Tuning an antibody Fv against the Thoeris protein ThsB

The target is a TIR-like domain-containing Thoeris protein, ThsB, from Actinomycetes: MAKKVFLSFHYDGDVMRCQRIRNIGAIEEDREEVSAQKWETIKADGDQAIKNWIAKEMAGKDAVVVLVGGETASRKWVKHEIEKAWKDKVPLVGIRIHGMLDLNGNKGSYGEDPFSKVFDTDGKPLSTYIMLHNPSGPDSKAVYASIRDNFESWVGDAVKRSW

The starting antibody is: VH: QVQLQQSGTELMRPGASVKISCKAFGYTFTGYFINWMKQRPGQGLDWIGYIYPRIGGSTNNRKFKGKATLTVDRSSSTAYMELSSLTSEDSAVYYCARGNPLSQSLDYWGQGTLVTVSA VL: DIVLTQSPTYLAVSLGQRATISCRASESDPKVPIKDLHWYQQKPGQPPKLLIYRIKKLQSGIPARFSGSGSRTDFTLTINPVETDDVATYYCQQFFDGQVTFGSGTKLEIK

Modelled complex:
Amino acid sequence: MAKKVFLSFHYDGDVMRCQRIRNIGAIEEDREEVSAQKWETIKADGDQAIKNWIAKEMAGKDAVVVLVGGETASRKWVKHEIEKAWKDKVPLVGIRIHGMLDLNGNKGSYGEDPFSKVFDTDGKPLSTYIMLHNPSGPDSKAVYASIRDNFESWVGDAVKRSW
Amino acid sequence: QVQLQQSGTELMRPGASVKISCKAFGYTFTGYFINWMKQRPGQGLDWIGYIYPRIGGSTNNRKFKGKATLTVDRSSSTAYMELSSLTSEDSAVYYCARGNPLSQSLDYWGQGTLVTVSA
Amino acid sequence: DIVLTQSPTYLAVSLGQRATISCRASESDPKVPIKDLHWYQQKPGQPPKLLIYRIKKLQSGIPARFSGSGSRTDFTLTINPVETDDVATYYCQQFFDGQVTFGSGTKLEIK
């Protein structure tokens, strides 16, 4: 059962990892809705334009999947995407991806939990509620295969969670 | 307003090396990949490889490993491809094209650089 | 490595009619289907021009008479209606597992 997902990730560090994950058949994801020229216009219009674009892209998605690498928790727009999803009651789940190789053939570092950086109205960190999966494997291929084989079930469980 | 301008025609001898440039205009150079393609007269397109200017990492088609070297100069928003040990089989038009970082759709292409290798 | 096979190699279509161009991938993993499949138009002496990206998405500035469809290993570019400006060679292109591959090309002519 393919799901429409919003993939949240650190662009500079994890783009190739994200690229591989977005091709998994359980994902019905459509992140390239705007032309390159239109995106440059959105960025030039400032932070509110970026927030509006995120809201539009997140609308109608079944879940937000945060792909967690070494620096993901420190990224302003990743934090915003988590906050937006929580506020709008869009299911959230995290998947650690540092065990996959980057473009230069290197594994990433184990990063902080980005859900620990966002808090509910009671002051509890969202990591209290949101599962962050840490796929097992001795190498990059095995880590990817774990993500590929479990992706549907991890997102499905997140979608079923009560709010 | 997005534009990729390639260096001009190269007339080369076998065994030499050539370096082709691709200068980017009108967009954030580090936000997109630069892909390189080979097209022999009357033939289809061969992907040579891509480079990601943000981090300098590159990947080549195995067919071109050892033949093509991809580099970037971020300060001048320019990508380069160097072809080594030229033979007549390297005579072609070479294109650079901007690649979307996730899909590698190639939405803007350079005008092409003709390389001719003759005895 | 994925091989993209286009058919037909040559296609002659009357003005105002429908042209259908096929691209078949040699992909083998049903859990990781090809999603990054793009279509290009190339006229003599010019670089290729992006028409369709990610199977069915129309590139900005491309007429709606161009459309893409397909899934898994079988993909189609449709031009309807065909106009004189469409005389060109058409290529499919995929991106999978860090690698880019182009199809063999289809030359469209007006009969």

The site centers on the target's helical stretch from Y11 to N23, with the following loop and the neighborhoods of L103 and R148. Binder residues are labeled heavy or light; all others belong to the target. Numbering is sequential along each chain. Every structure and outcome here is a model's prediction, plausible but never measured. Each trial mutates the parent sequence, the best design so far.

Trial 1 makes heavy Y50->N, in CDR-H2, and heavy N100->M, in CDR-H3. The tyrosine grazes M16 and L103; the asparagine has no stable partner. Predicted binding moves upward, and both mutations enter the parent sequence. Heavy N50 makes no lasting contact, but the methionine lies against E33, and the backbones of heavy L102 and S103 now hydrogen-bond to that glutamate. A better-seated loop may explain the gain.

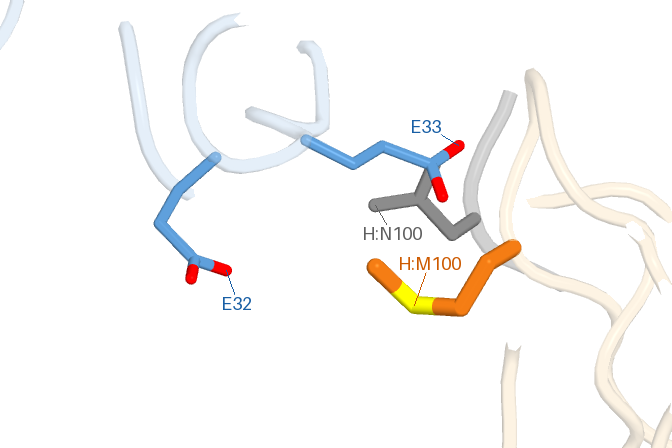
Heavy N100->M near E32 and E33, with the old side chain gray, the new one orange and target residues blue. Each close-up shows one of several predicted models, with close polar atoms joined by dashes; some don't hold up in repeat predictions, and the text doesn't count them.

Trial 2 combines heavy R54->F, heavy P101->N and light D29->L. The arginine forms a salt bridge with D12, the proline touches Y11, and the aspartate pairs with R148. Benchmarked against the parent sequence, the variant ranks lower for predicted binding. The asparagine hydrogen-bonds to Y11, but both salt bridges vanish and light K31 loses its hold, probably outweighing that addition.

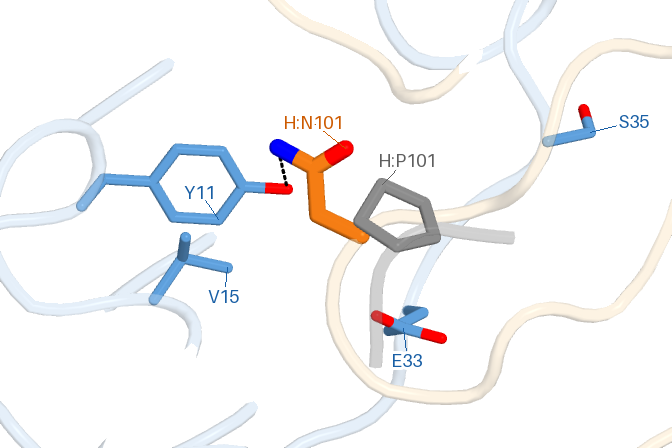
Heavy P101->N with Y11, V15, E33 and S35.

Trial 3 makes heavy Y27->Q, T28->E and Y52->W. The first has no steady contact, the second touches Q37, and the third rests on V15 and L103. One would expect this variant to bind about as tightly as the parent sequence, which stays. Tryptophan additionally reaches Y11 and D12, while the glutamate sits near E40, so extra packing and charge repulsion may cancel.

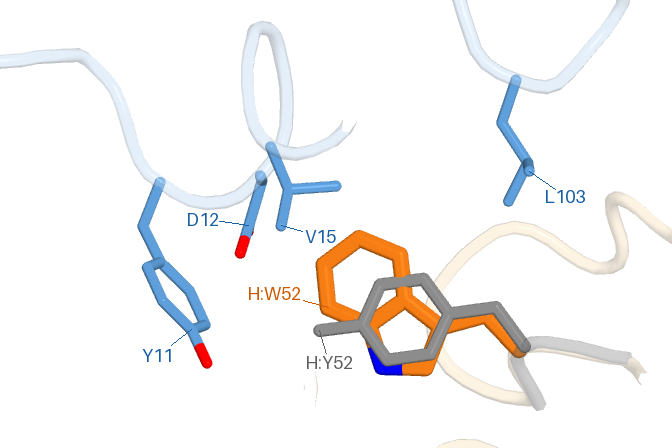
Heavy Y52->W with Y11, D12, V15 and L103.

Trial 4 examines heavy M100->S, light V32->E and light G98->F. The methionine meets E33, the valine meets N23 and R148, and the glycine has no partner. Modelled binding is essentially unaffected, and none is kept. Serine hydrogen-bonds to E33, glutamate bridges R20 and R148, and phenylalanine covers M16 and R20. These contacts alone do not explain the tie.

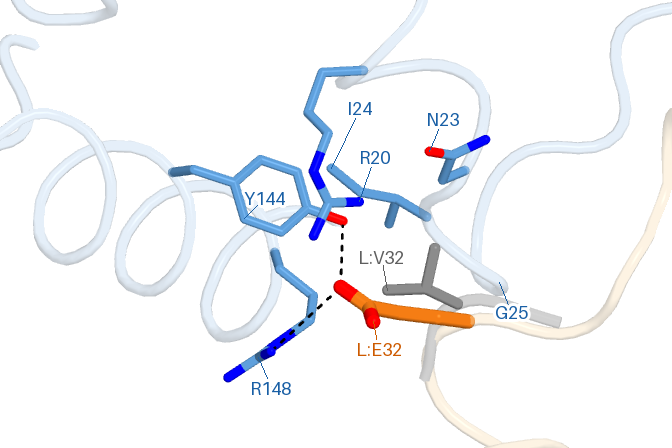
Light V32->E among R20, N23, Y144 and R148.

Trial 5 pairs heavy G31->T, which skims S35 through Q37 as glycine, with heavy P101->Y, replacing the proline beside Y11. Per the model, binding moves downward. Tyrosine keeps the backbone hydrogen bond to Q19 but trades Y11 for V15, and threonine only brushes A36. Proline's rigid ring may help shape CDR-H3.

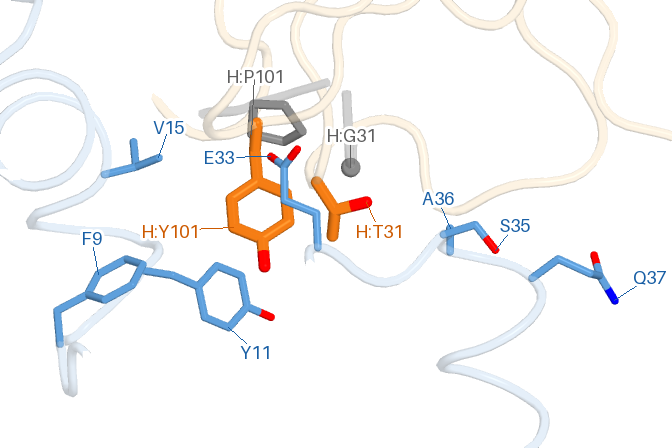
Heavy P101->Y and G31->T near Y11, V15, E33 and A36.

Trial 6 makes heavy I55->R and light K35->Y. The isoleucine contacts L103, and the lysine hydrogen-bonds to the backbone of I24 and I27. The variant ranks below the parent sequence in computed binding. Arginine leaves L103 for D12 and E71, while tyrosine touches N23 without those hydrogen bonds. Lysine's flexible, charged tip probably suits the backbone carbonyls better.

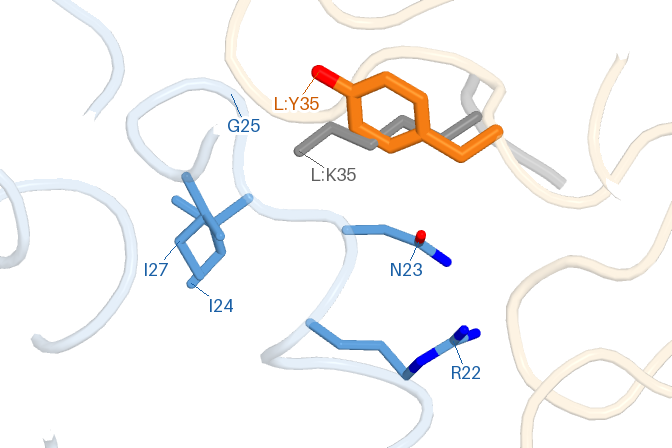
Light K35->Y beside R22, N23, I24, G25 and I27.

Trial 7 combines heavy R54->T, heavy L102->Y and light K35->F. The arginine pairs with D12, the leucine nestles among F9, C18, R22 and E33, and the lysine holds the target's loop backbone. One would expect much weaker binding. Tyrosine retains the leucine's neighbors, but the D12 salt bridge and the lysine's hydrogen bonds disappear, and light K31 releases G25 and D149. Losing polar anchors on both chains is a likely cause.

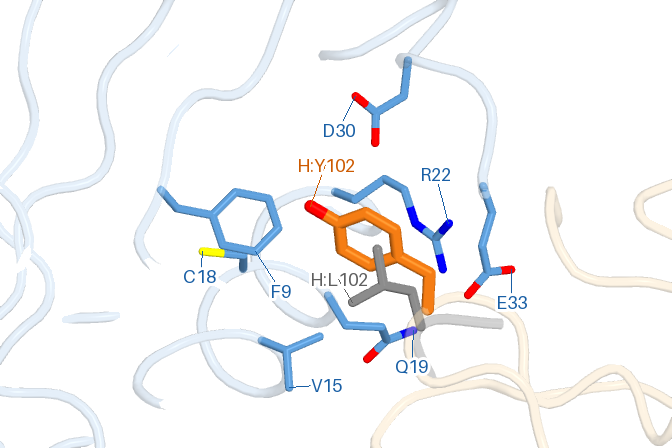
Heavy L102->Y among F9, C18, Q19, R22 and E33.

Trial 8 examines heavy S58->T, light V32->E and light P33->L. The serine grazes L103; in CDR-L1, the valine meets N23 and R148 and the proline meets G25. Predicted binding is enhanced, and all three join the parent sequence. Threonine changes little. Glutamate bridges R20 and R148 and hydrogen-bonds to Y144, while leucine makes a backbone hydrogen bond with N23. Proline lacks an amide hydrogen, so replacing it may permit that bond. Since the glutamate also appears in trial 4's tie, it cannot simply take the credit.

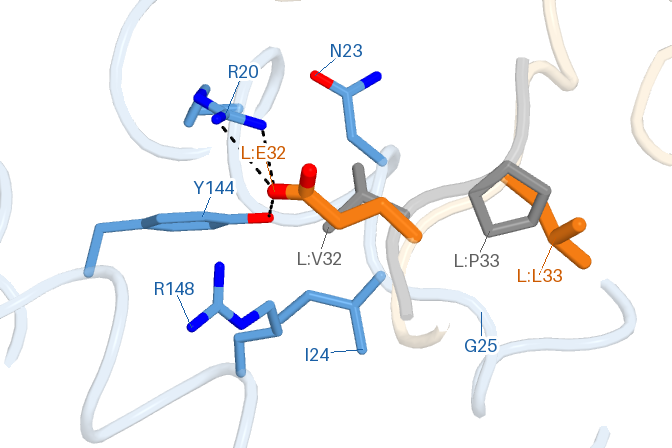
Light V32->E and P33->L with R20, N23, G25, Y144 and R148.

Trial 9 makes heavy I55->T, at the L103 contact, and light K31->R, where lysine touches R148 and pairs with the G25 backbone. Per the model, binding moves neither up nor down, so the parent sequence stands. Arginine adds a salt bridge to D149, despite the positive R148 nearby, while threonine only skims L103. Gain and loss may balance.

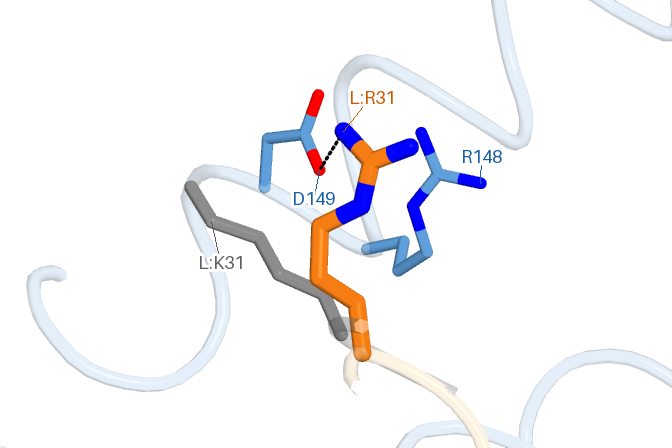
Light K31->R beside R148 and D149.

Trial 10 combines heavy F33->N, heavy T59->F and light F96->E. Heavy F33 covers V15 and L103, the threonine brushes L103, and light F96 lies against N23. The variant ranks lower for predicted binding. The new phenylalanine reaches M16 and L103, but asparagine loses contact and glutamate merely grazes Q19. One added ring apparently cannot replace the two removed.

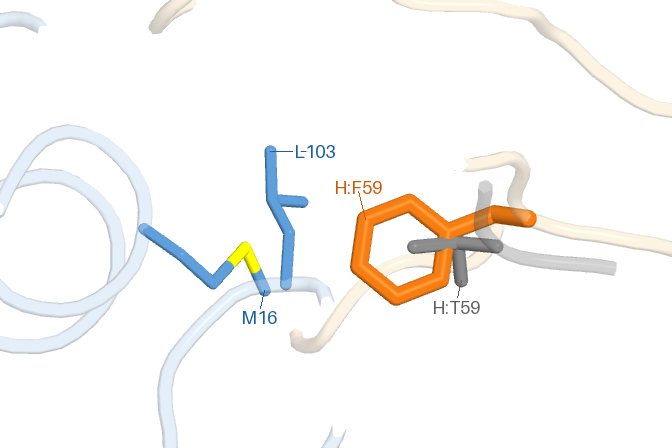
Heavy T59->F near M16 and L103.

Trial 11 makes light K31->R and L33->A. The lysine contacts G25 and R148; the leucine touches G25 and bonds to the N23 backbone. One would expect tighter binding, and both mutations enter the parent sequence. Arginine again pairs with D149, and alanine keeps the backbone bond, suggesting that this position needs little side chain. Unlike in trial 9, heavy I55 is intact, though either difference could matter.

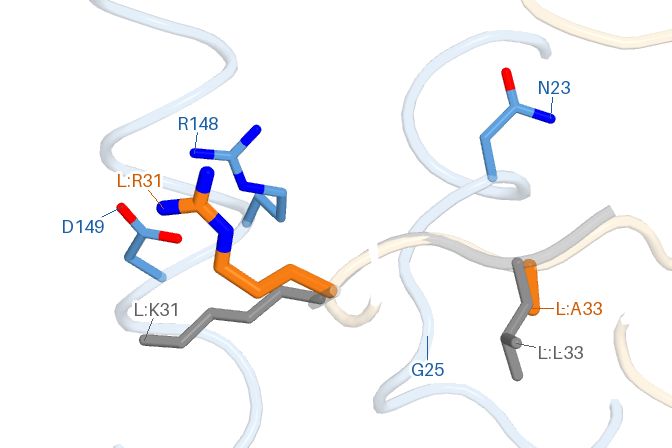
Light K31->R and L33->A with N23, G25, R148 and D149.

Trial 12 examines heavy L102->V, light R31->G and light D97->L. The leucine fills the pocket by F9, Y11 and C18, the arginine pairs with D149, and the aspartate pairs with R20. Modelled binding is sharply diminished. The shorter valine no longer reaches those pocket residues, and both salt bridges are gone. All three losses plausibly contribute.

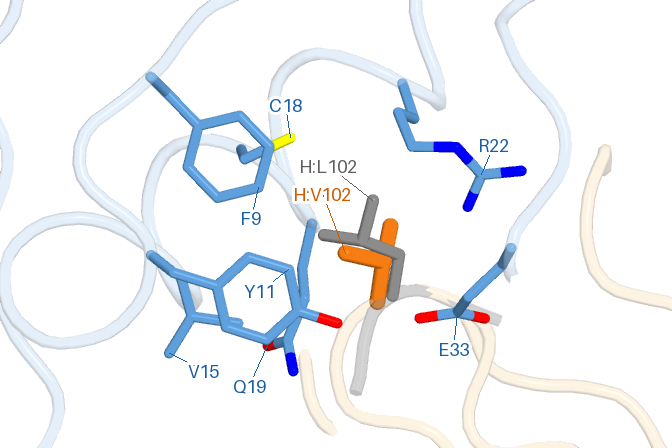
Heavy L102->V with F9, Y11, C18, R22 and E33.

Trial 13 makes heavy Y32->W, heavy G57->D and light D97->E. The tyrosine touches A36, the glycine skims L103 and N104, and the aspartate holds R20 and, through its backbone, N23. Per the model, binding moves steeply downward. Tryptophan adds W39, and glutamate keeps R20 but loses N23. The new aspartate hydrogen-bonds to N104 yet approaches the negative D102, and heavy F33, Y52 and I55 all leave L103. Disruption of that hydrophobic cluster may be the main cost.

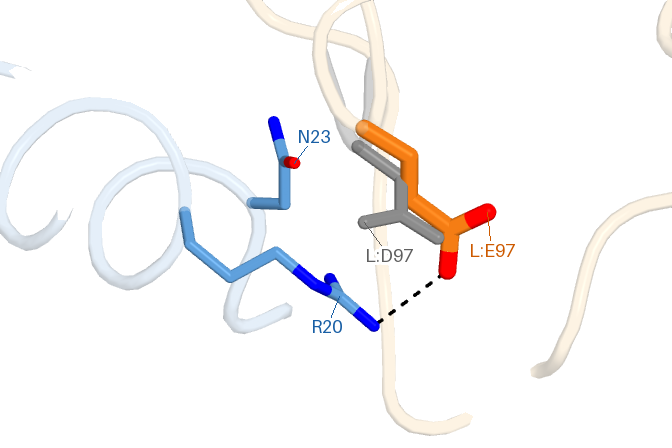
Light D97->E beside R20 and N23.

Trial 14 combines heavy F33->M, heavy G56->L and light F96->Y. The old residues respectively cover V15 and L103, brush N104, and touch N23. The variant ranks lower for computed binding. Tyrosine adds a hydrogen bond to R20 and leucine gains nothing, while methionine abandons V15 and L103. Together with trial 10, this suggests that heavy position 33 needs its ring.

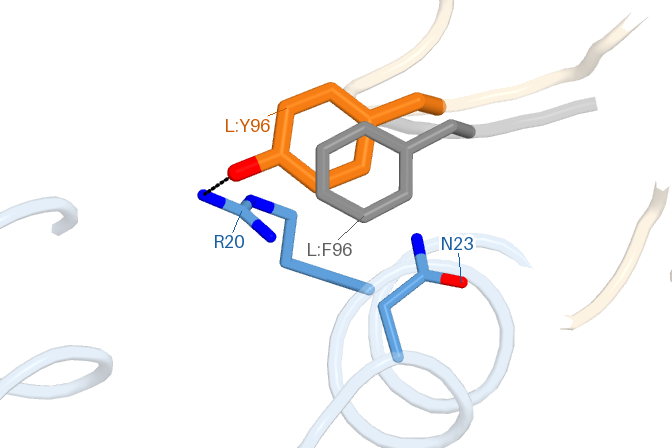
Light F96->Y beside R20 and N23.

Trial 15 pairs heavy Y52->F, on V15 and L103, with light K35->Y, where lysine bonds to the backbone of R22, I24 and I27. One would expect weaker binding. Phenylalanine preserves the packing. Tyrosine bonds to the G25 and I27 backbone but misses R22 and I24, and light R54 loses salt bridges to D30 and E32. An aromatic ring again seems a poorer fit for this loop.

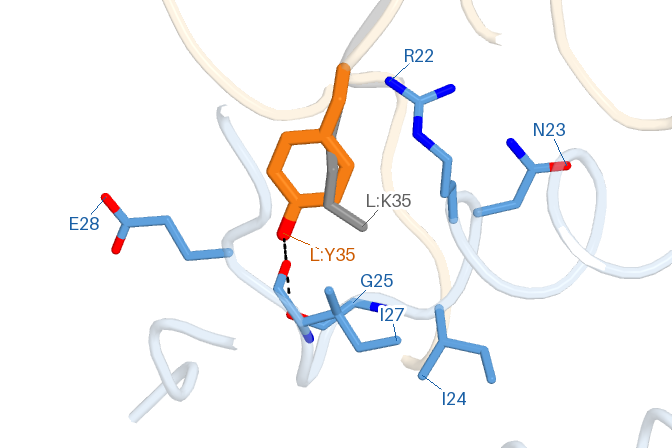
Light K35->Y with R22, I24, G25 and I27.

Trial 16 examines heavy R54->Y, at the D12 salt bridge, and heavy L102->Y, in the F9 pocket. Predicted binding is diminished. The first tyrosine touches D12 without a complementary charge; the second keeps F9, R22 and E33 but loses Y11 and C18. Lost charge pairing and a poorer pocket fit are both plausible causes.

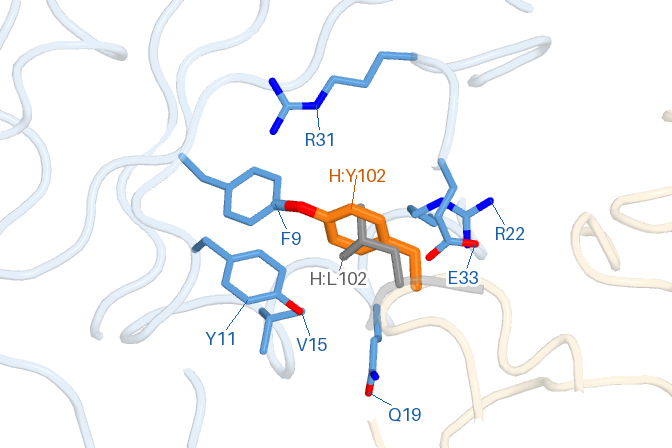
Heavy L102->Y with F9, Y11, R22 and E33.

The best design comes from trial 11. It carries heavy Y50->N, S58->T and N100->M with light K31->R, V32->E and P33->A, and is predicted, with a confidently modelled interface, to bind far better than the start.

Its sequence is: VH: QVQLQQSGTELMRPGASVKISCKAFGYTFTGYFINWMKQRPGQGLDWIGNIYPRIGGTTNNRKFKGKATLTVDRSSSTAYMELSSLTSEDSAVYYCARGMPLSQSLDYWGQGTLVTVSA VL: DIVLTQSPTYLAVSLGQRATISCRASESDPREAIKDLHWYQQKPGQPPKLLIYRIKKLQSGIPARFSGSGSRTDFTLTINPVETDDVATYYCQQFFDGQVTFGSGTKLEIK

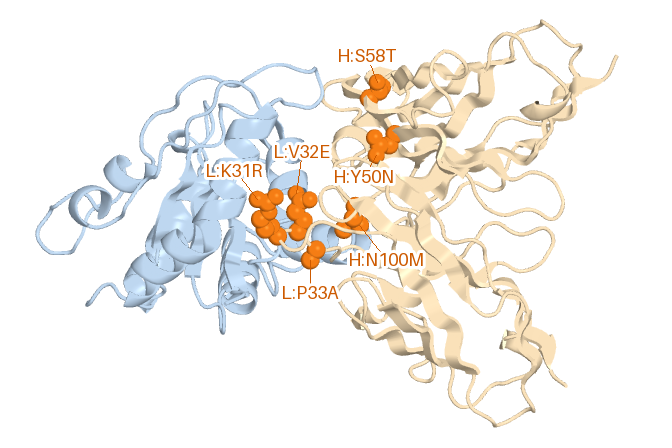
The final complex, with the target pale blue, the binder pale orange and side chains that differ from the start as orange spheres.

Because mutations always come in groups, preferences at single positions remain inferences. On the heavy chain, the predictions favor leucine at 102 in the F9 and C18 pocket, proline at 101, methionine at 100 beside E33, and arginine at 54 facing D12. They also favor a hydrophobic cover for V15 and L103, built from heavy F33, an aromatic at 52 and I55.

On the light chain, they favor complementary charges: D29 for R148, R31 for D149, E32 and D97 for R20. Backbone recognition matters too, with a small non-proline residue at light 33 pairing with N23, and light K35 holding the R22 to I27 loop. The predictions argue against aromatics at light 35, resizing heavy L102, placing an acid at heavy 57 near D102, and giving up established salt bridges for extra bulk.